User: The target is a winged helix-turn-helix domain-containing protein from Chloroflexota.

Target sequence: MTTTQTLSRAELLKQLRTTHAESVKRAQELLKEQKKMQQELCAVFREKARTVPEAAESTGIPANKVLWFVAAMKKYGVVVEAGMCGDYPLYKKAEEEA

Starting binder: QSLLEIAELAFGKDGPYVSAERNENGNIEVYVDIPEKPGYVLSEEQVIQIAIMYLLFRGKEAILVDIEKEGNTYRLIFIDEEYEELN

Here is the predicted structure of the unmutated complex.
């Protein structure tokens, strides 16, 4: 199909703006969700070392979303591994700098 | 691909390189450089999530206003109103 390559400039710009509008709206929803997750998960990991399943159970956040966020928290130094519970790493809030 | 595998691709040691700077208009430009590896694919939504997390963990709440892809690099433009420091 060659019709997508023959779209007018105006049609292409409208398609791009529509795509960006949807991405912008989705990004606002993600920001709100991630702010809530940060607050709840930081509180959990500050209290004591926990596994991902334990944090998910405590917060009510699906474990797959918790795993995704904890991976980011570890990458950015917000949490550190604090041992193992069976096959699951334990995570705790990293020490805050004075 | 399971979410565990995607999380390791996104945030593991071989994951995308993320950087940010202020542009001439004072907006935040975030760059997400995705490694060129067979089978290593992140969706646009996942790239947006990575950029938002990058800013959030640096204390920045910002609104995405533009996203462009060129090759394996995404450039995301964010606007913030209360941003006082960005390194």
């Amino acid at each position: 199909m060659t019709t997508t390559q023959t779209l007018s400039r105006a049609e292409l710009l409208k398609q791009l703006r529509t795509t960006h509008a949807e991405s912008v709206k989705r990004a606002q929803e993600l920001l709100k969700e991630q702010k809530k997750m940060q607050q709840e998960l930081c509180a959990v990991f500050r209290e004591k070392a926990r596994t991902v399943p334990e944090a998910a159970e405590s917060t009510g956040i699906p474990a797959n979303k918790v795993l995704w966020f904890v991976a980011a928290m570890k990458k950015y130094g917000v949490v550190v591994e604090a041992g193992m519970c069976g096959d699951y790493p334990l995570y705790k809030k990293a020490e805050e700098e004075a | 691909q399971s979410l565990l595998e995607i999380a390791e691709l996104a945030f593991g040691k071989d994951g995308p390189y993320v950087s940010a700077e202020r542009n001439e208009n004072g907006n935040i430009e975030v760059y997400v450089d995705i490694p060129e590896k067979p089978g290593y694919v992140l969706s646009e939504e996942q790239v947006i999530q990575i950029a938002i997390m990058y800013l959030l963990f640096r204390g920045k709440e910002a609104i995405l206003v533009d996203i462009e892809k060129e090759g394996n690099t995404y450039r995301l433009i964010f606007i913030d109103e209360e941003y006082e420091e960005l390194n």

Expert: Every structure and binding change here comes from computational modelling of the interface, and none is measured.

User: If M53F is made, would you call the result a stronger or weaker binder?

Expert: Neither; predicted binding is comparable. Met53, on the binder's second helix, lies against the target's Gln34, Trp68 and Phe69. Phenylalanine keeps these partners and reaches Ala72, so this largely hydrophobic patch seems to accept either side chain. The starting design remains the baseline.

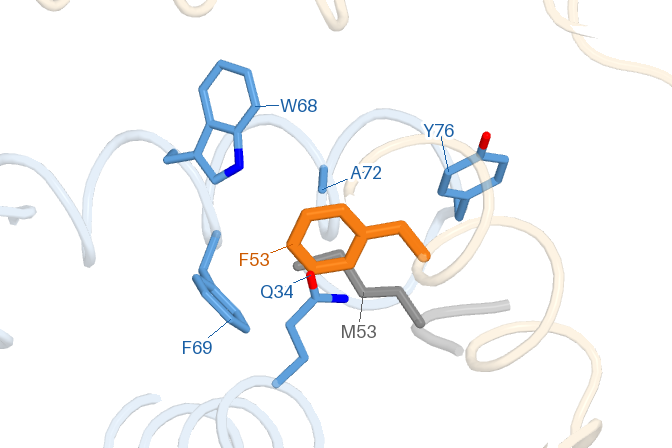
M53F near the target's Gln34, Trp68, Phe69 and Ala72, with the old side chain gray, the new one orange and target residues blue. In every panel, a dashed line is a polar contact in that particular model; the text follows the consensus of the predictions, so the two can differ.

User: Relative to the baseline, is the L56K variant a tighter or a looser binder?

Expert: Much looser, by prediction, so it is dropped. Leu56, further along that helix, rests on the target's Gln34 and Lys35. The variant cannot be placed reliably, leaving its contacts unknown, but trading a hydrophobic contact for a positive charge beside Lys35 is plausibly unfavorable.

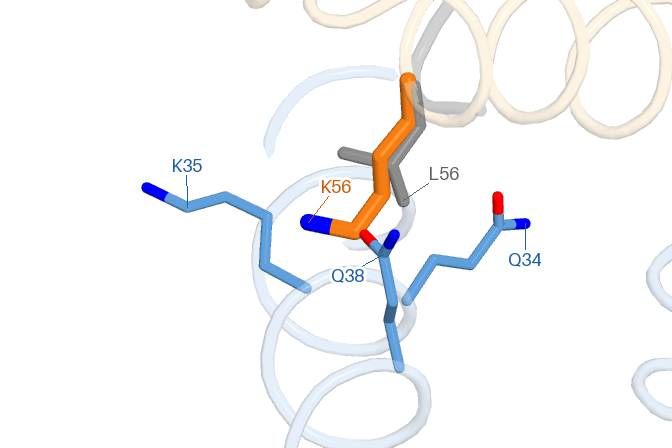
L56K laid onto the baseline's pose, beside the target's Gln34, Lys35 and Gln38.

User: Is L56V something I'd regret ordering, binding-wise?

Expert: Probably; predicted binding gets worse, and Leu56 stays. Again the binding geometry is uncertain. Valine is uncharged, so repulsion cannot be the whole story at this position. Shorter and less comfortable in a helix, it may fail to cover the target's Gln34 and Lys35 as leucine does.

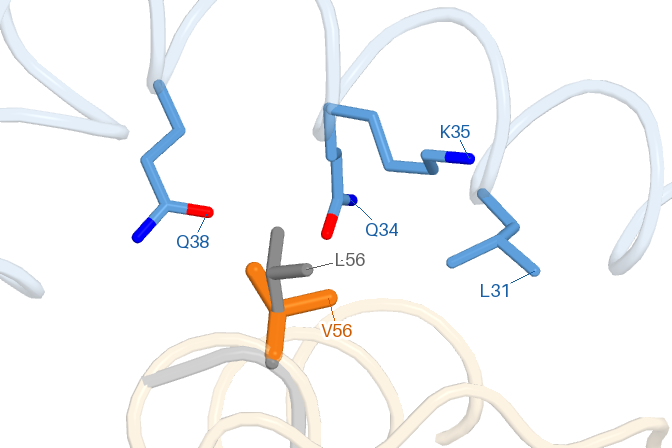
L56V superimposed on the baseline's pose, with the target's Leu31, Gln34, Lys35 and Gln38.

User: Could you help me understand how F57Y/E61F affects recognition of the target?

Expert: Predicted recognition suffers, and neither replacement is kept. The binder's Phe57 sits among the target's Gln38, Phe69, Ala72, Met73, Tyr76 and Val78, while Glu61, in a loop, forms a salt bridge with the target's Lys35. The variant adds a hydroxyl in a mostly nonpolar pocket and removes the bridging charge. Either could matter, and no dependable structure emerges to help separate them.

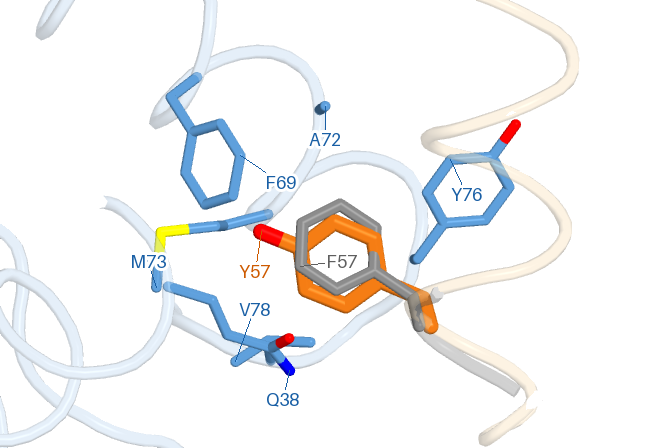
F57Y laid onto the baseline's pose, among the target's Gln38, Phe69, Ala72, Met73, Tyr76 and Val78.

User: Is L4K a gain-of-affinity replacement?

Expert: No, predicted affinity is about the same, so the baseline stands. Leu4, on the binder's first helix, leans on the target's Leu67, which lysine only grazes. That hydrophobic contact apparently contributes little.

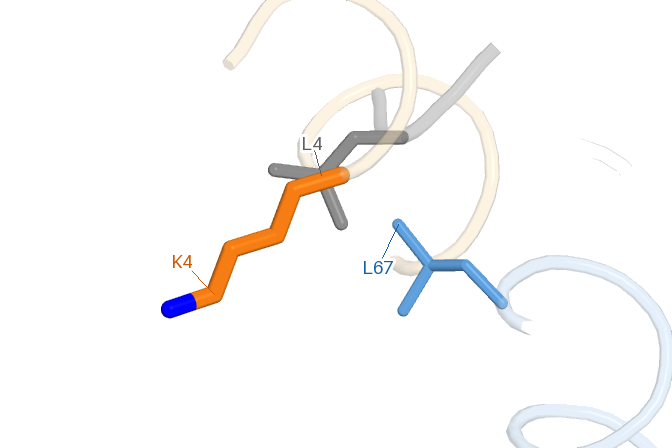
L4K beside the target's Leu67.

User: Imagine a binder differing from the baseline only by L4V. How would its affinity compare?

Expert: Comparable in the model, and it is not adopted. Valine keeps the contact with the target's Leu67. Elsewhere, the binder's Gln49 gains a hydrogen bond to the target's Trp68, without evident benefit. Position 4 looks tolerant of both size and charge.

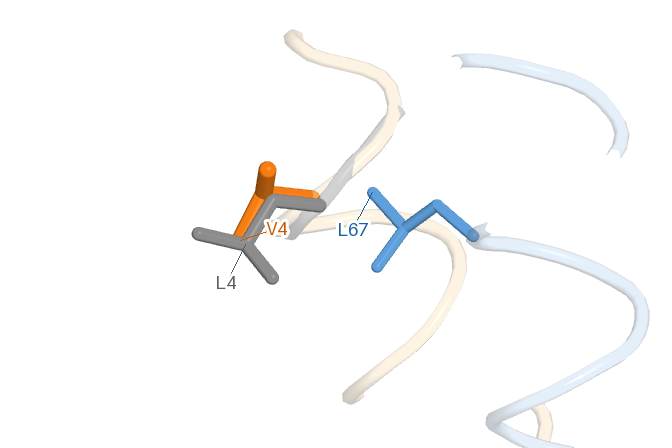
L4V near the target's Leu67, with the old binder laid onto the new pose.

User: Would Q49H make a stronger or weaker binder?

Expert: Weaker, as predicted, so Gln49 is retained. It lies on the binder's second helix, against the target's Leu30 and near Trp68. Where the histidine variant sits is unclear. Its stiff ring may be unable to reproduce the reach and hydrogen-bonding geometry of glutamine's flexible amide.

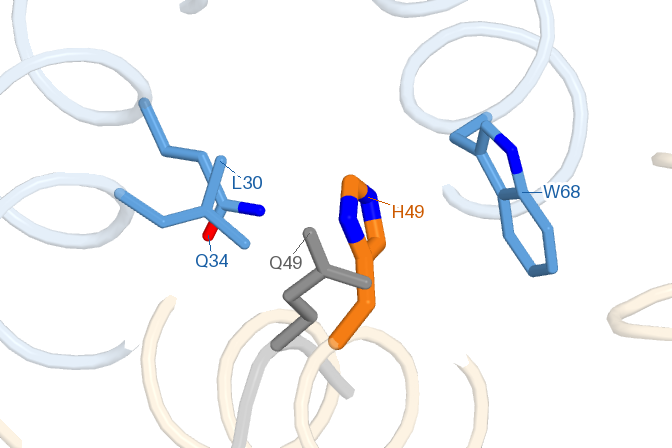
Q49H with the target's Leu30, Gln34 and Trp68.

User: Is the I52T variant tighter or looser than the baseline?

Expert: Neither; its computed affinity roughly matches, and the baseline is unchanged. The binder's Ile52, on the second helix, covers the target's Ala27, Leu30 and Leu31. Threonine gives up that packing but hydrogen-bonds to the target's Gln34. The polar gain may offset the hydrophobic loss.

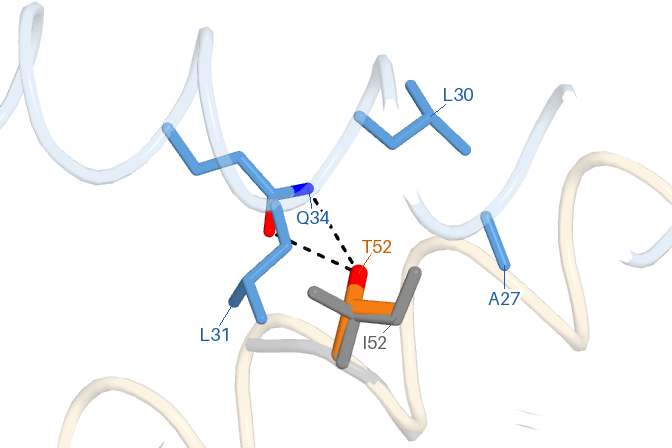
I52T near the target's Ala27, Leu30, Leu31 and Gln34, with the old binder superimposed on the new pose.

User: Would I regret ordering Q46Y?

Expert: No, it improves predicted binding and becomes the baseline. Gln46, early in the binder's second helix, touches the target's Trp68. Tyrosine does too, and its aromatic ring probably offers the tryptophan a better surface. The binder's Gln49 also gains hydrogen bonds to the target's Gln34 and Trp68, although the latter appears with L4V without any improvement.

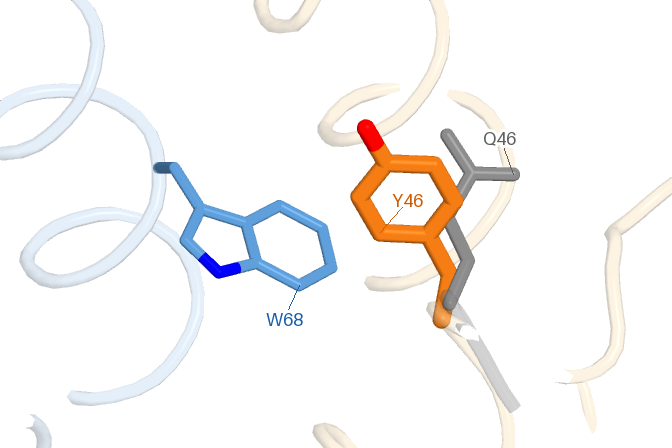
Q46Y beside the target's Trp68.

User: What does I6T do to recognition of the target?

Expert: Recognition looks essentially the same in the model, so Ile6 stays. This residue on the binder's first helix also meets the target's Trp68, and threonine preserves the contact. A similarly branched but smaller, more polar side chain seems sufficient here.

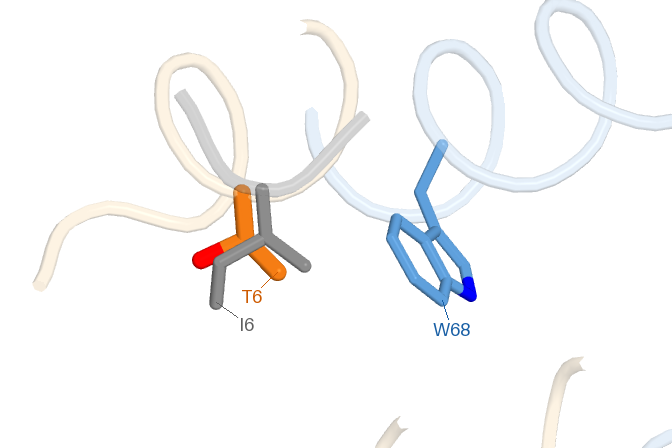
I6T beside the target's Trp68.

User: Is L56F/A62R a gain-of-affinity change?

Expert: No, it sharply reduces predicted affinity and is discarded. In this baseline, the binder's Leu56 contacts the target's Leu31, Gln34 and Lys35; phenylalanine exchanges Gln34 for Gln38. Binder loop residue 62 only brushes Leu31, as alanine or arginine. The binder's Gln49 also loses its bond to Gln34, and its Phe57 loses touch with the target's Phe69. The bulkier ring may disturb the helix's seating, though the arginine could share the blame.

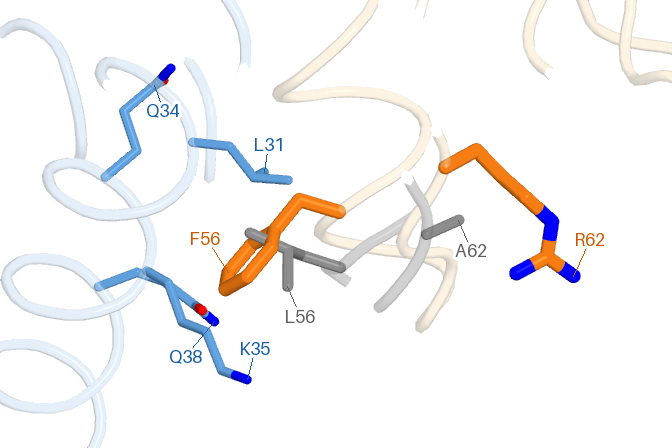
L56F/A62R with the target's Leu31, Gln34, Lys35 and Gln38.

User: How would affinity compare if the only difference from the baseline were F57H/I67V?

Expert: Predicted affinity is far lower, so both are left behind. Of the target pocket around Phe57, histidine retains only Tyr76. The binder's Ile67, on its third strand, skims the target's His20 and Ser23, and valine still skims His20. Poor filling of the pocket by a smaller, polar ring is the likelier cause, though it is not tested alone.

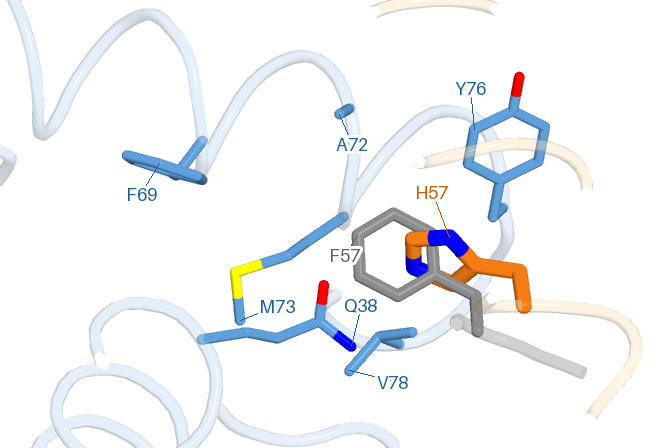
F57H among the target's Gln38, Phe69, Ala72, Met73, Tyr76 and Val78.

User: With V18Y/F57M, would you call the binder stronger or weaker?

Expert: Much weaker in the prediction, and the baseline holds. On the binder's first strand, Val18 scarcely reaches the target's Tyr76, whereas Tyr18 rests against its Lys75. Met57 keeps the target's Gln38, Met73 and Tyr76 but loses Phe69, Ala72 and Val78. The salt bridge from the binder's Glu45 to the target's Arg26 also disappears, as do Gln49's hydrogen bonds. Hydrophobicity without phenylalanine's shape may be insufficient, but Tyr18 could also shift the fit.

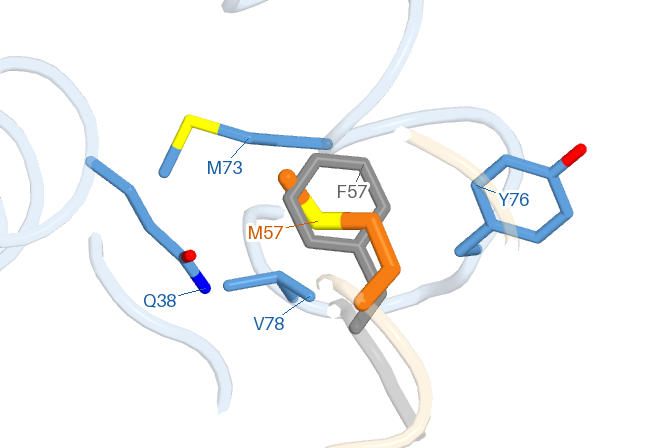
F57M with the target's Gln38, Met73, Tyr76 and Val78, the old binder laid onto the new pose.

User: Relative to the baseline, is I52Q tighter or looser?

Expert: Tighter, by prediction, and it joins Q46Y in the baseline. The binder's Ile52 here contacts the target's Ala27 and Leu31. Glutamine stays against Ala27 and hydrogen-bonds both to its backbone and to Gln34, while the binder's Gln49 loses its own bond to Gln34. Threonine also reaches Gln34 without improving the design, so glutamine's advantage probably comes from being long enough to engage Ala27 as well.

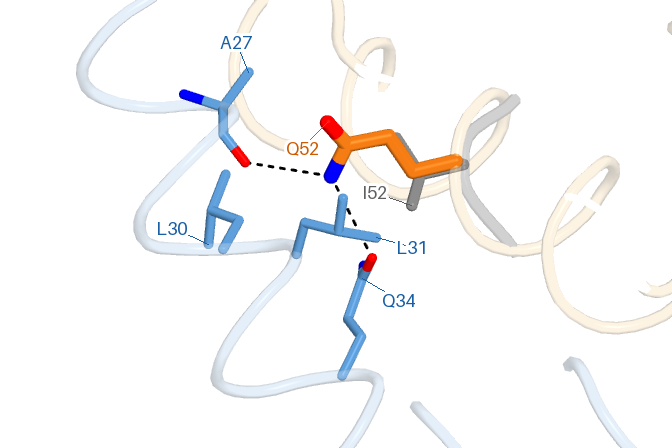
I52Q with the target's Ala27, Leu30, Leu31 and Gln34.

User: Is L4E/Y54W something I'd regret ordering?

Expert: No, binding is expected to improve, and both replacements enter the baseline. The binder's Leu4 now only grazes the target's Leu67, while Glu4 lies against it. On the second helix, Trp54 meets the target's Tyr76 just as Tyr54 does. The broader ring may cover it better, and glutamate may suit a lysine-rich target helix, but neither can be credited separately.

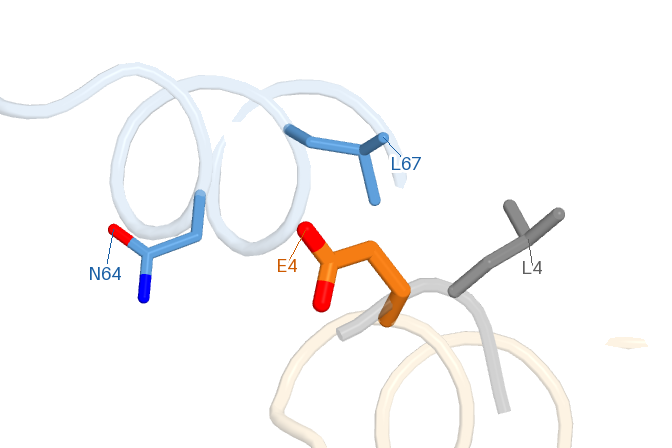
L4E near the target's Asn64 and Leu67, with the old binder superimposed on the new pose.

User: I wonder how Q49L affects recognition.

Expert: Predicted recognition suffers badly, so Gln49 remains. Leucine keeps the contacts with the target's Leu30 and Trp68, along with a backbone hydrogen bond to Gln34 that this baseline has. It cannot keep glutamine's side-chain hydrogen bond to Trp68. Together with the histidine result, this suggests the site needs a precisely placed amide.

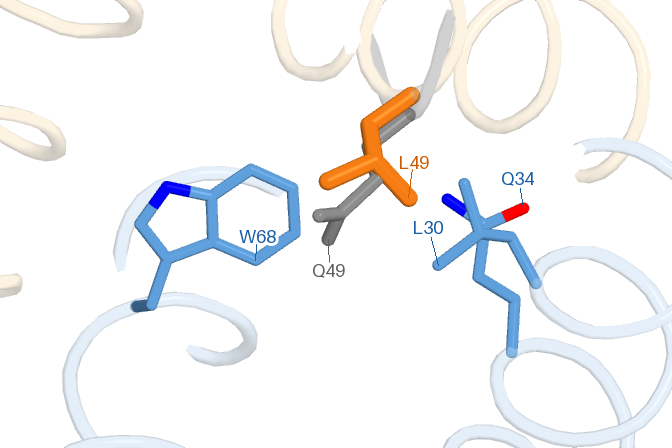
Q49L with the target's Leu30, Gln34 and Trp68.

User: Does F57Y/L64Y gain affinity?

Expert: No, computed affinity falls steeply, and the pair is rejected. The binder's Tyr57 keeps the target's Gln38, Met73, Tyr76 and Val78 but loses Phe69 and Ala72. On the third strand, Tyr64 touches the target's Ala27 as Leu64 does. Elsewhere, the binder's Ile48 leaves Ala27 and the Glu45 salt bridge to Arg26 breaks. Either added bulk could displace the binder, though both variants containing Tyr57 fare poorly.

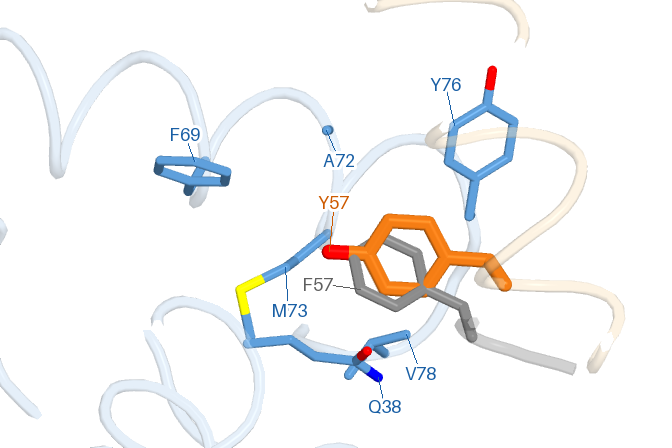
F57Y among the target's Gln38, Phe69, Ala72, Met73, Tyr76 and Val78.

User: Which design comes out best, and what does this target want?

Expert: The best carries L4E/Q46Y/I52Q/Y54W. It is predicted to bind far better than the starting design, with a confidently modelled interface.

Its sequence: QSLEEIAELAFGKDGPYVSAERNENGNIEVYVDIPEKPGYVLSEEYVIQIAQMWLLFRGKEAILVDIEKEGNTYRLIFIDEEYEELN

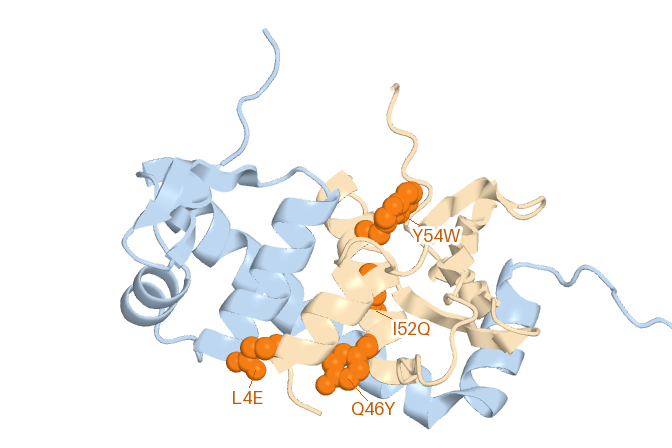
The whole final complex, with the target pale blue, the binder pale orange and side chains that differ from the start as orange spheres.

The predictions favor a binder whose second helix carries the interface. Phenylalanine at binder position 57 fills the pocket around the target's Phe69, Ala72, Met73 and Val78. Tyrosine, histidine and methionine all appear in poorer variants, though always alongside another replacement. Position 56 favors leucine against the target's Gln34 and Lys35; lysine and valine are best avoided, and possibly phenylalanine.

Around the target's Trp68, the predictions favor tyrosine at binder position 46 and glutamine, rather than histidine or leucine, at 49, with methionine or phenylalanine at 53. Position 52 does best with glutamine linking the target's Ala27 backbone and Gln34. Tryptophan at 54 and glutamate at 4 are favored as a pair, although positions 4 and 6 otherwise look forgiving.

The best model also keeps the binder's Phe11 against the target's Trp68, and salt bridges from its Glu45 and Glu61 to the target's Arg26 and Lys35, none tested in isolation. Overall, the predictions favor closely fitted nonpolar side chains in and beside the pocket, an aromatic partner for Trp68, and amides where the target offers hydrogen bonds.